# Substitutions in an antibody Fv against aminopeptidase N

The target was aminopeptidase N from Photobacterium: MTGIPLYGCRHMDHAARLLEIDGPDFDYDNFAVVAETLLQQLGMTVVEKEANADLHVWLVDFEGCRMLLKGEHYSGQMWLEGLDSEAEETMRFLAGLLGKG

The starting Fv, numbered sequentially along each chain, was: VH: QVQLVQSGAEVKKPGASVKVSCKASGYTLIISSINWVRQATGQGLEWMGWIAMIEGRTGYAQKFQGRVTMTRNTSISTAYMELSSLRSEDTAVYYCARGSEEGDSSFFAYWGQGTTVTVSS VL: QSVLTQPPSVSAAPGQKVTISCSGSSSNIGRFGVSWYQQLPGTAPKLLIYDNNKRPSGIPDRFSGSKSGTSATLGITGLQTGDEADYYCGTWDNSLGSGAVFGGGTKLTVL

Here is the predicted structure of the unmutated complex.
């Protein structure tokens, strides 16, 4: 692979434990395709999925560290949220893997 | 298996408040939101709002904004719906419901048994 | 009234088939997946169909769902007397005050 990333780190808010992700556009119907591709690249797995009119919310896992992957399909915004302070080191690592998009 | 067990029937006077509880059990549902839906006798289903169990975010149907408050206690896996300024039109069965862990779509796979609230003078 | 429109009643004989329609708009059925619920007398609703045409485990394949544009349809074949119930469609709606919306319900009688 030439390494042209489809996904990148838009912004990492350490205090809020939010990793904002640049990626392909998505809507309600195709969020899963976009999200599964991202998770595959990051080496993450899906534990639980939920959706409503505003958001897709997936519980995801990286090597025992669980986080929320969220997609707001009106704006196309996508981000990871850490559930507690134990996720902070993992999220810094993941931000590094994504790099600047 | 996921179960939702609700608090018992309530009889209230107009102007009072009611608080209904919904206790979830099941080992795999960590993030699922609890939705509240009511049904007056002989009527259809009416969505009231939801609460995210893990983070506490809420969304209320516009009709109930200002009268409904949804809360949760994560340590006992229980959601609450409080409806204030009750009127006779609020007489209904109140259900809690949630989606499954496999769902990509908005749907209610699990329902509580219902709590009858009667508002009479 | 209900945001989604269903016929108030349908009927058919045992062994026959029936369809139940659900009409909505671009802000609901036209945008989000449709679910169907069965409500037996005195009980809570039970999920039959989600995401337009998928069945949860334990729901027999004689129940089917489909969506076209802003309309959805529940199909039931091989009708049984135990199928007598109220049936509701539901989905999300993104117009004023985003949230779930339901049809008014359809009473199925098996004659």

All structures and effects on binding described here were computed, not measured.

## 1. Light-chain W92L

The prediction was that light-chain W92L weakened binding. Trp92, in CDR-L3, had packed against target Asn52 and Ala53, and the mutant could not be placed reliably on the target. In this background, the smaller side chain may have offered too little packing surface. The starting design remained the incumbent.

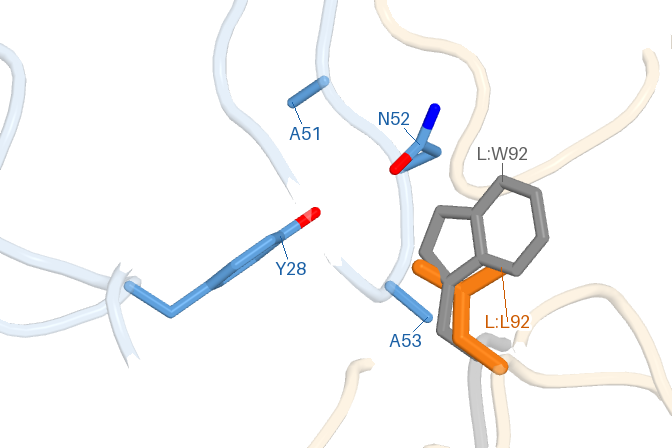
Light-chain W92L, with the old side chain gray, the new one orange, and target Tyr28, Ala51, Asn52 and Ala53 blue. Throughout, dashed lines are the polar contacts of just the one model drawn; only those that persist from model to model count as bonds in the text.

## 2. Heavy-chain S105F

When heavy-chain S105F was introduced into the incumbent, predicted binding was weakened. Ser105, in CDR-H3, had only grazed target Tyr28 and Ala51. Phenylalanine gave no dependable model of the complex, perhaps because the site lacked room for a ring, and was discarded.

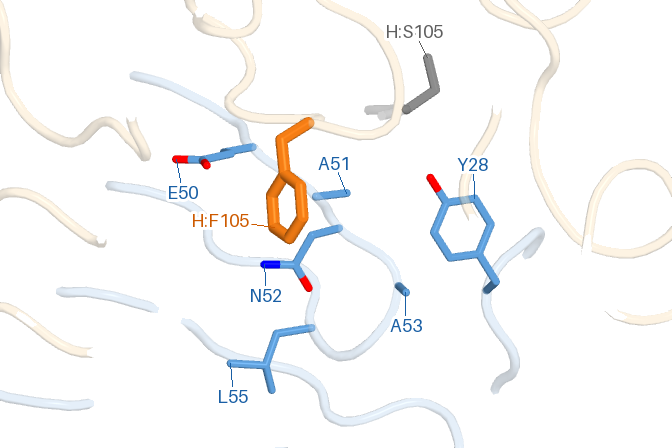
Heavy-chain S105F, laid onto the earlier design's pose, with target Tyr28, Glu50, Ala51, Asn52, Ala53 and Leu55.

## 3. Heavy-chain I30R

Swapping in heavy-chain I30R produced a weaker predicted binder. Ile30, in CDR-H1, had made a backbone hydrogen bond to target Glu48 and rested against target Leu59. With arginine the binding mode was uncertain. A charged side chain probably made a poor partner for leucine, and isoleucine was retained.

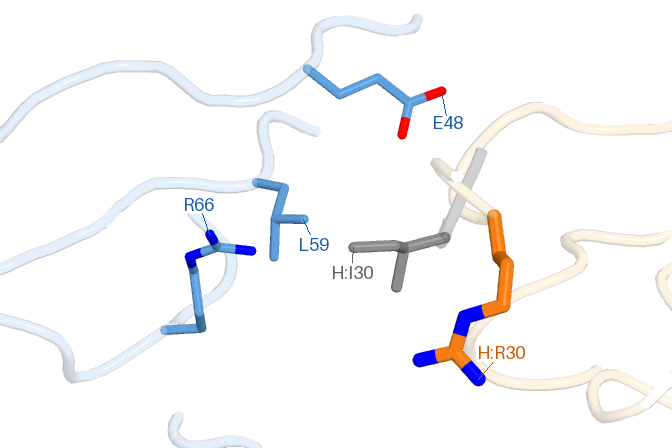
Heavy-chain I30R with target Glu48, Leu59 and Arg66.

## 4. Heavy-chain I30K

For the heavy-chain I30K mutant, the computed strength of binding shrank. Lysine, like arginine, yielded no trustworthy complex and was dropped. Although target Glu48 offered an opposite charge, both results suggested that nonpolar packing on target Leu59 mattered more.

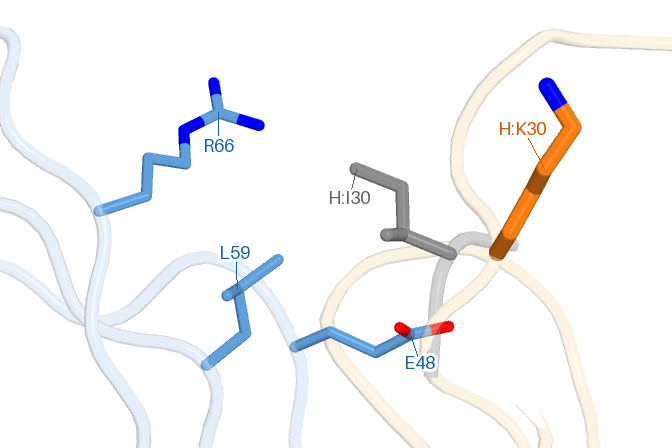
Heavy-chain I30K with target Glu48, Leu59 and Arg66.

## 5. Heavy-chain A52L

Heavy-chain A52L was predicted to strengthen binding greatly. Ala52, in CDR-H2, had made no consistent contact, whereas leucine reached Val57 on a target strand, probably filling a hydrophobic gap.

The surrounding interface also shifted. Heavy-chain Leu29 gained packing on target Glu48, and heavy-chain Ile31 on target Lys49 and Glu50. Heavy-chain Ser32 lost a hydrogen bond to target Glu48, and light-chain Phe32 left target Ala53. This mutant became the incumbent.

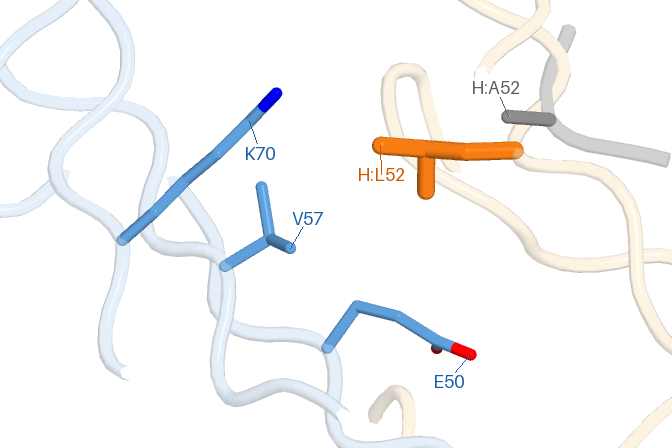
Heavy-chain A52L with target Glu50, Val57 and Lys70.

## 6. Heavy-chain G103D

When heavy-chain G103D was introduced, modelled binding was greatly weakened. Gly103, in CDR-H3, had formed a backbone-to-backbone hydrogen bond with target Ala51, and the mutant found no convincing position. Glycine, which was kept, may have allowed a close approach that aspartate hindered, especially near acidic target Glu50.

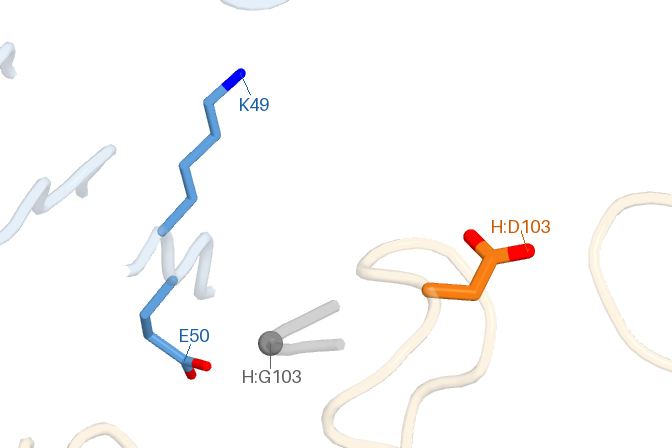
Heavy-chain G103D, laid onto the earlier design's pose, with target Lys49 and Glu50.

## 7. Heavy-chain S33K

With heavy-chain S33K swapped in, the Fv ended up a much weaker predicted binder. Ser33, in CDR-H1, had hydrogen-bonded to target Glu50 and Asn52, with a backbone bond to that glutamate as well. The mutant could not be modelled with confidence and was rejected. Lysine was probably too long for this compact polar network.

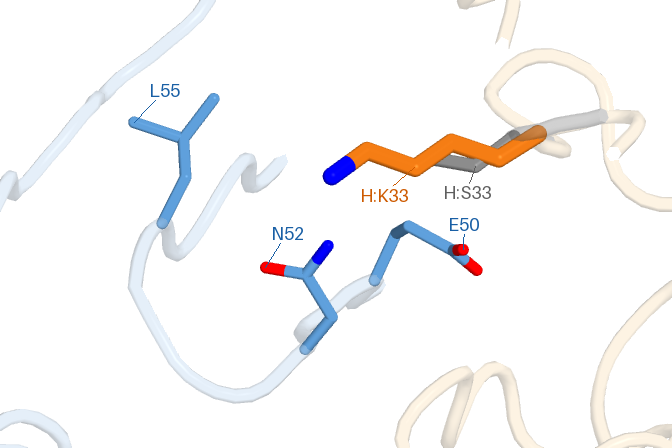
Heavy-chain S33K with target Glu50, Asn52 and Leu55.

## 8. Heavy-chain I54V and S105N

For the mutant combining heavy-chain I54V and S105N, predicted binding strength fell. Ile54, in CDR-H2, had packed against target Leu68, while valine merely brushed target Leu68 and Leu83. In the incumbent, heavy-chain Ser105 hydrogen-bonded to target Glu50, paired backbones with target Ala51 and packed on target Asn52. Asparagine held no lasting contact.

Heavy-chain Trp50 also lost its hydrogen bond and packing with target Asp54, and heavy-chain Arg57 its salt bridge to target Glu81. Neither substitution could be blamed alone, and neither was kept.

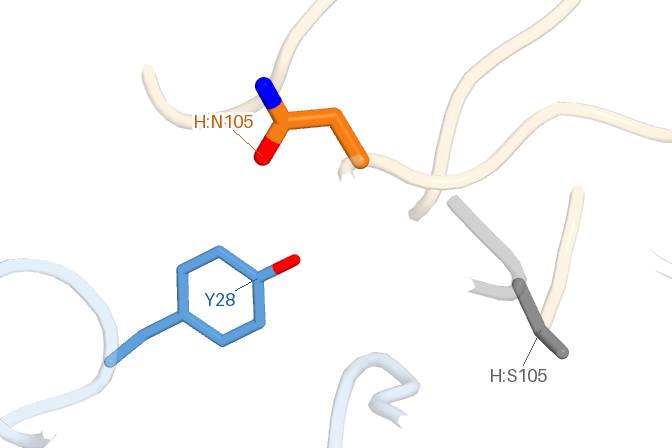
Heavy-chain S105N with target Tyr28, the old binder laid onto the new pose.

## 9. Heavy-chain S33R

Heavy-chain S33R was expected, from the modelling, to weaken binding greatly. Serine's hydrogen bonds to target Glu50 and Asn52 gave way to an unresolved binding mode. As with lysine, bulk apparently outweighed any attraction to the glutamate, and the incumbent stood.

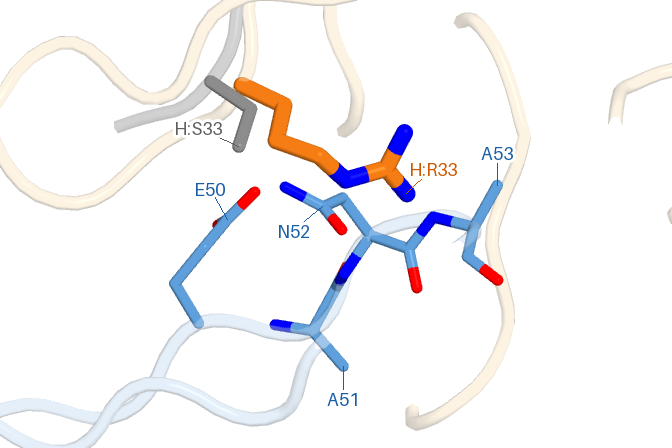
Heavy-chain S33R, laid onto the earlier design's pose, with target Glu50, Ala51, Asn52 and Ala53.

## 10. Heavy-chain S33D

When heavy-chain S33D was introduced, predicted binding was sharply weakened, again without a reliable complex. Aspartate is short, but it would have put a negative charge beside target Glu50. With both charges disfavored, the site seemed to suit a small, neutral hydrogen-bonding residue, and serine stayed.

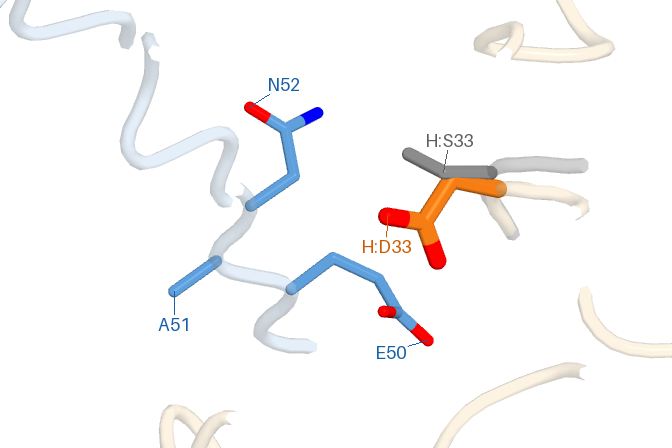
Heavy-chain S33D with target Glu50, Ala51 and Asn52.

## 11. Heavy-chain D104W

Swapping in heavy-chain D104W left a weaker predicted binder. Asp104, in CDR-H3, had lightly touched target Tyr28, Glu50 and Ala51. Tryptophan packed against target Lys49, and light-chain Phe32 regained target Ala53. However, heavy-chain Ser33 lost its hydrogen bond to target Asn52, and heavy-chain Trp50 its bond and packing with target Asp54. The gains apparently did not cover these losses, and the incumbent was unchanged.

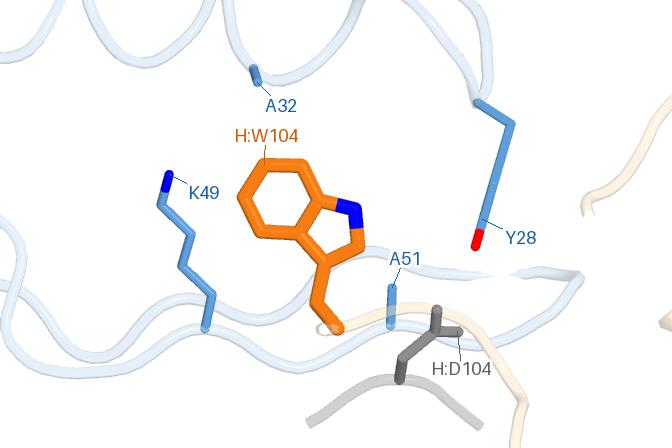
Heavy-chain D104W with target Tyr28, Ala32, Lys49 and Ala51.

## 12. Light-chain W92L

For light-chain W92L, now made alongside heavy-chain Leu52, the predicted strength of binding grew. Tryptophan had covered target Tyr28, Ala51, Asn52 and Ala53, of which leucine kept Tyr28 and Ala53. Light-chain Phe32 gained packing on target His73, while heavy-chain Ile31 lost target Val57.

These contacts did not readily explain the gain. Since only heavy-chain A52L distinguished this mutant from the first, the effect of W92L evidently depended on its background. The mutant became the incumbent.

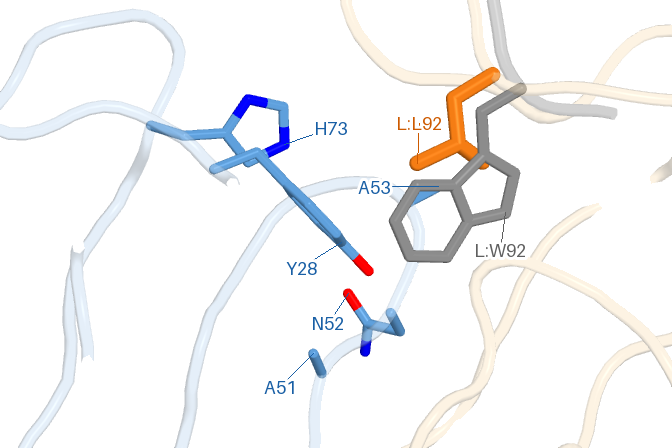
Light-chain W92L with target Tyr28, Ala51, Asn52, Ala53 and His73.

## 13. Heavy-chain W50K

The prediction for heavy-chain W50K was a large loss of binding. Trp50, in CDR-H2, had lain against target Asn52, Asp54 and Leu55 and hydrogen-bonded to the aspartate. Lysine produced no credible placement and was set aside. A flexible cation presumably could not replace a broad ring that both packed and donated a hydrogen bond.

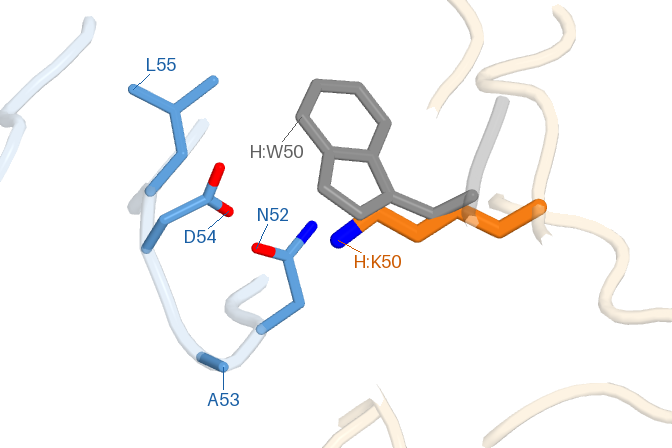
Heavy-chain W50K with target Asn52, Ala53, Asp54 and Leu55.

## 14. Heavy-chain R57Q and light-chain S98H

When heavy-chain R57Q and light-chain S98H were introduced together, predicted binding improved. Arg57, in CDR-H2, had formed a salt bridge with target Glu81 but sat near the like charge of target Lys70. Neutral glutamine gave up the bridge and hydrogen-bonded to that lysine.

In CDR-L3, His98 preserved serine's hydrogen bond to target Asp54 and packing on target Tyr74, and added a hydrogen bond to the tyrosine. Heavy-chain Ile31 also recovered target Val57. Reduced repulsion and new hydrogen bonds may both have helped, but the substitutions were not tested separately. Both entered the incumbent.

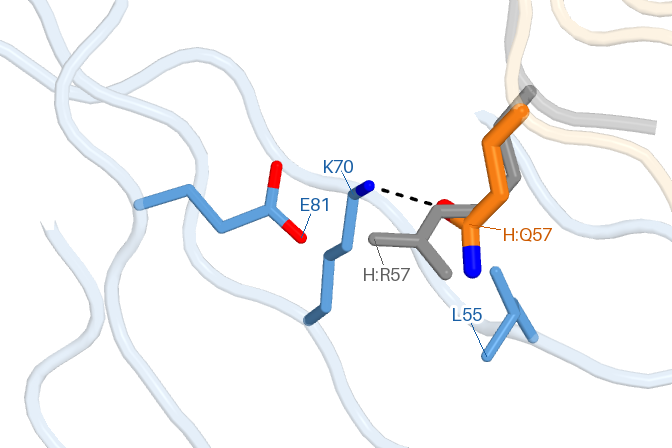
Heavy-chain R57Q with target Leu55, Lys70 and Glu81.

## 15. Heavy-chain S106N and light-chain L92Q

With heavy-chain S106N and light-chain L92Q swapped in, the Fv ended up a far weaker predicted binder. Ser106, in CDR-H3, had skimmed target Tyr28 and Ala51, while asparagine hydrogen-bonded to that tyrosine and packed on target Asn52. Light-chain Gln92 kept target Ala53 but lost leucine's packing on target Tyr28, and light-chain Asn94 lost target Tyr74. The lost packing may have outweighed the new contacts, although neither substitution was isolated. Both were discarded.

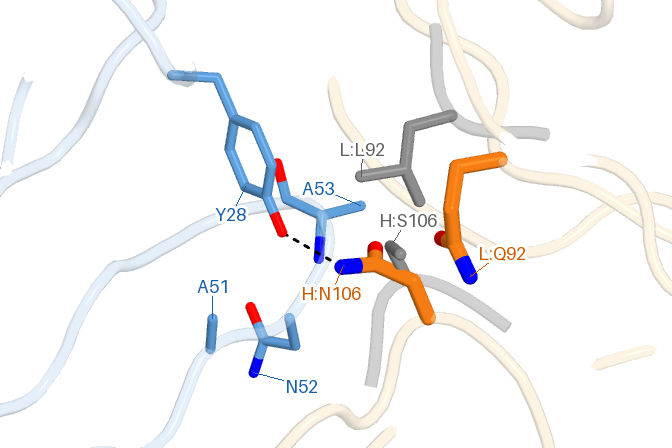
Light-chain L92Q and heavy-chain S106N with target Tyr28, Ala51, Asn52 and Ala53.

## What the predictions favored

The best design was mutant 14, carrying heavy-chain A52L and R57Q and light-chain W92L and S98H. Its interface was modelled with confidence, and it was predicted to bind far better than the start.

Its sequence was: VH: QVQLVQSGAEVKKPGASVKVSCKASGYTLIISSINWVRQATGQGLEWMGWILMIEGQTGYAQKFQGRVTMTRNTSISTAYMELSSLRSEDTAVYYCARGSEEGDSSFFAYWGQGTTVTVSS VL: QSVLTQPPSVSAAPGQKVTISCSGSSSNIGRFGVSWYQQLPGTAPKLLIYDNNKRPSGIPDRFSGSKSGTSATLGITGLQTGDEADYYCGTLDNSLGHGAVFGGGTKLTVL

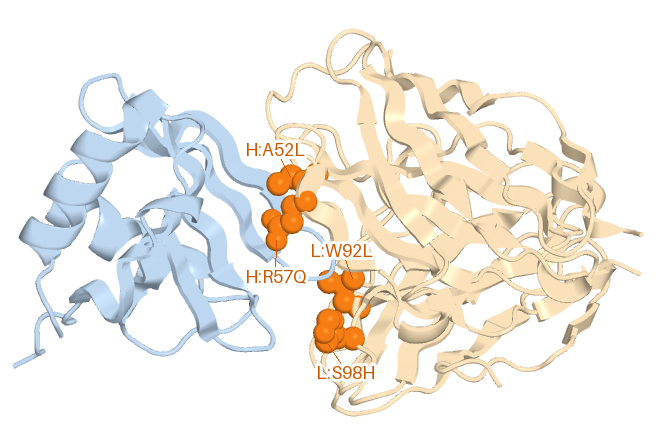
The final complex, with the target pale blue, the binder pale orange and the side chains that differ from the start as orange spheres.

Along the target's strands, the predictions favored aliphatic side chains: heavy-chain Ile30 and Ile31 against target Leu59, heavy-chain Ile54 against target Leu68 and, notably, heavy-chain Leu52 against target Val57. Around target Glu50 to Asn52, they favored small hydrogen-bonding residues, namely heavy-chain Ser33, Gly103 and Ser105.

The target's loops were best matched by the ring of heavy-chain Trp50 at target Asp54 and by a nonpolar light-chain residue 92 at target Tyr28 and Ala53, with leucine preferred only once heavy-chain Leu52 was present. Polar heavy-chain Gln57 and light-chain His98 were favored as a pair, hydrogen-bonding to target Lys70, Asp54 and Tyr74.

In the heavy chain, the predictions argued against positive charge at positions 30 and 50, either charge at 33, aspartate at 103, and large aromatic rings at 104 and 105. An opposite charge nearby on the target was not reason enough to replace a side chain that already fitted.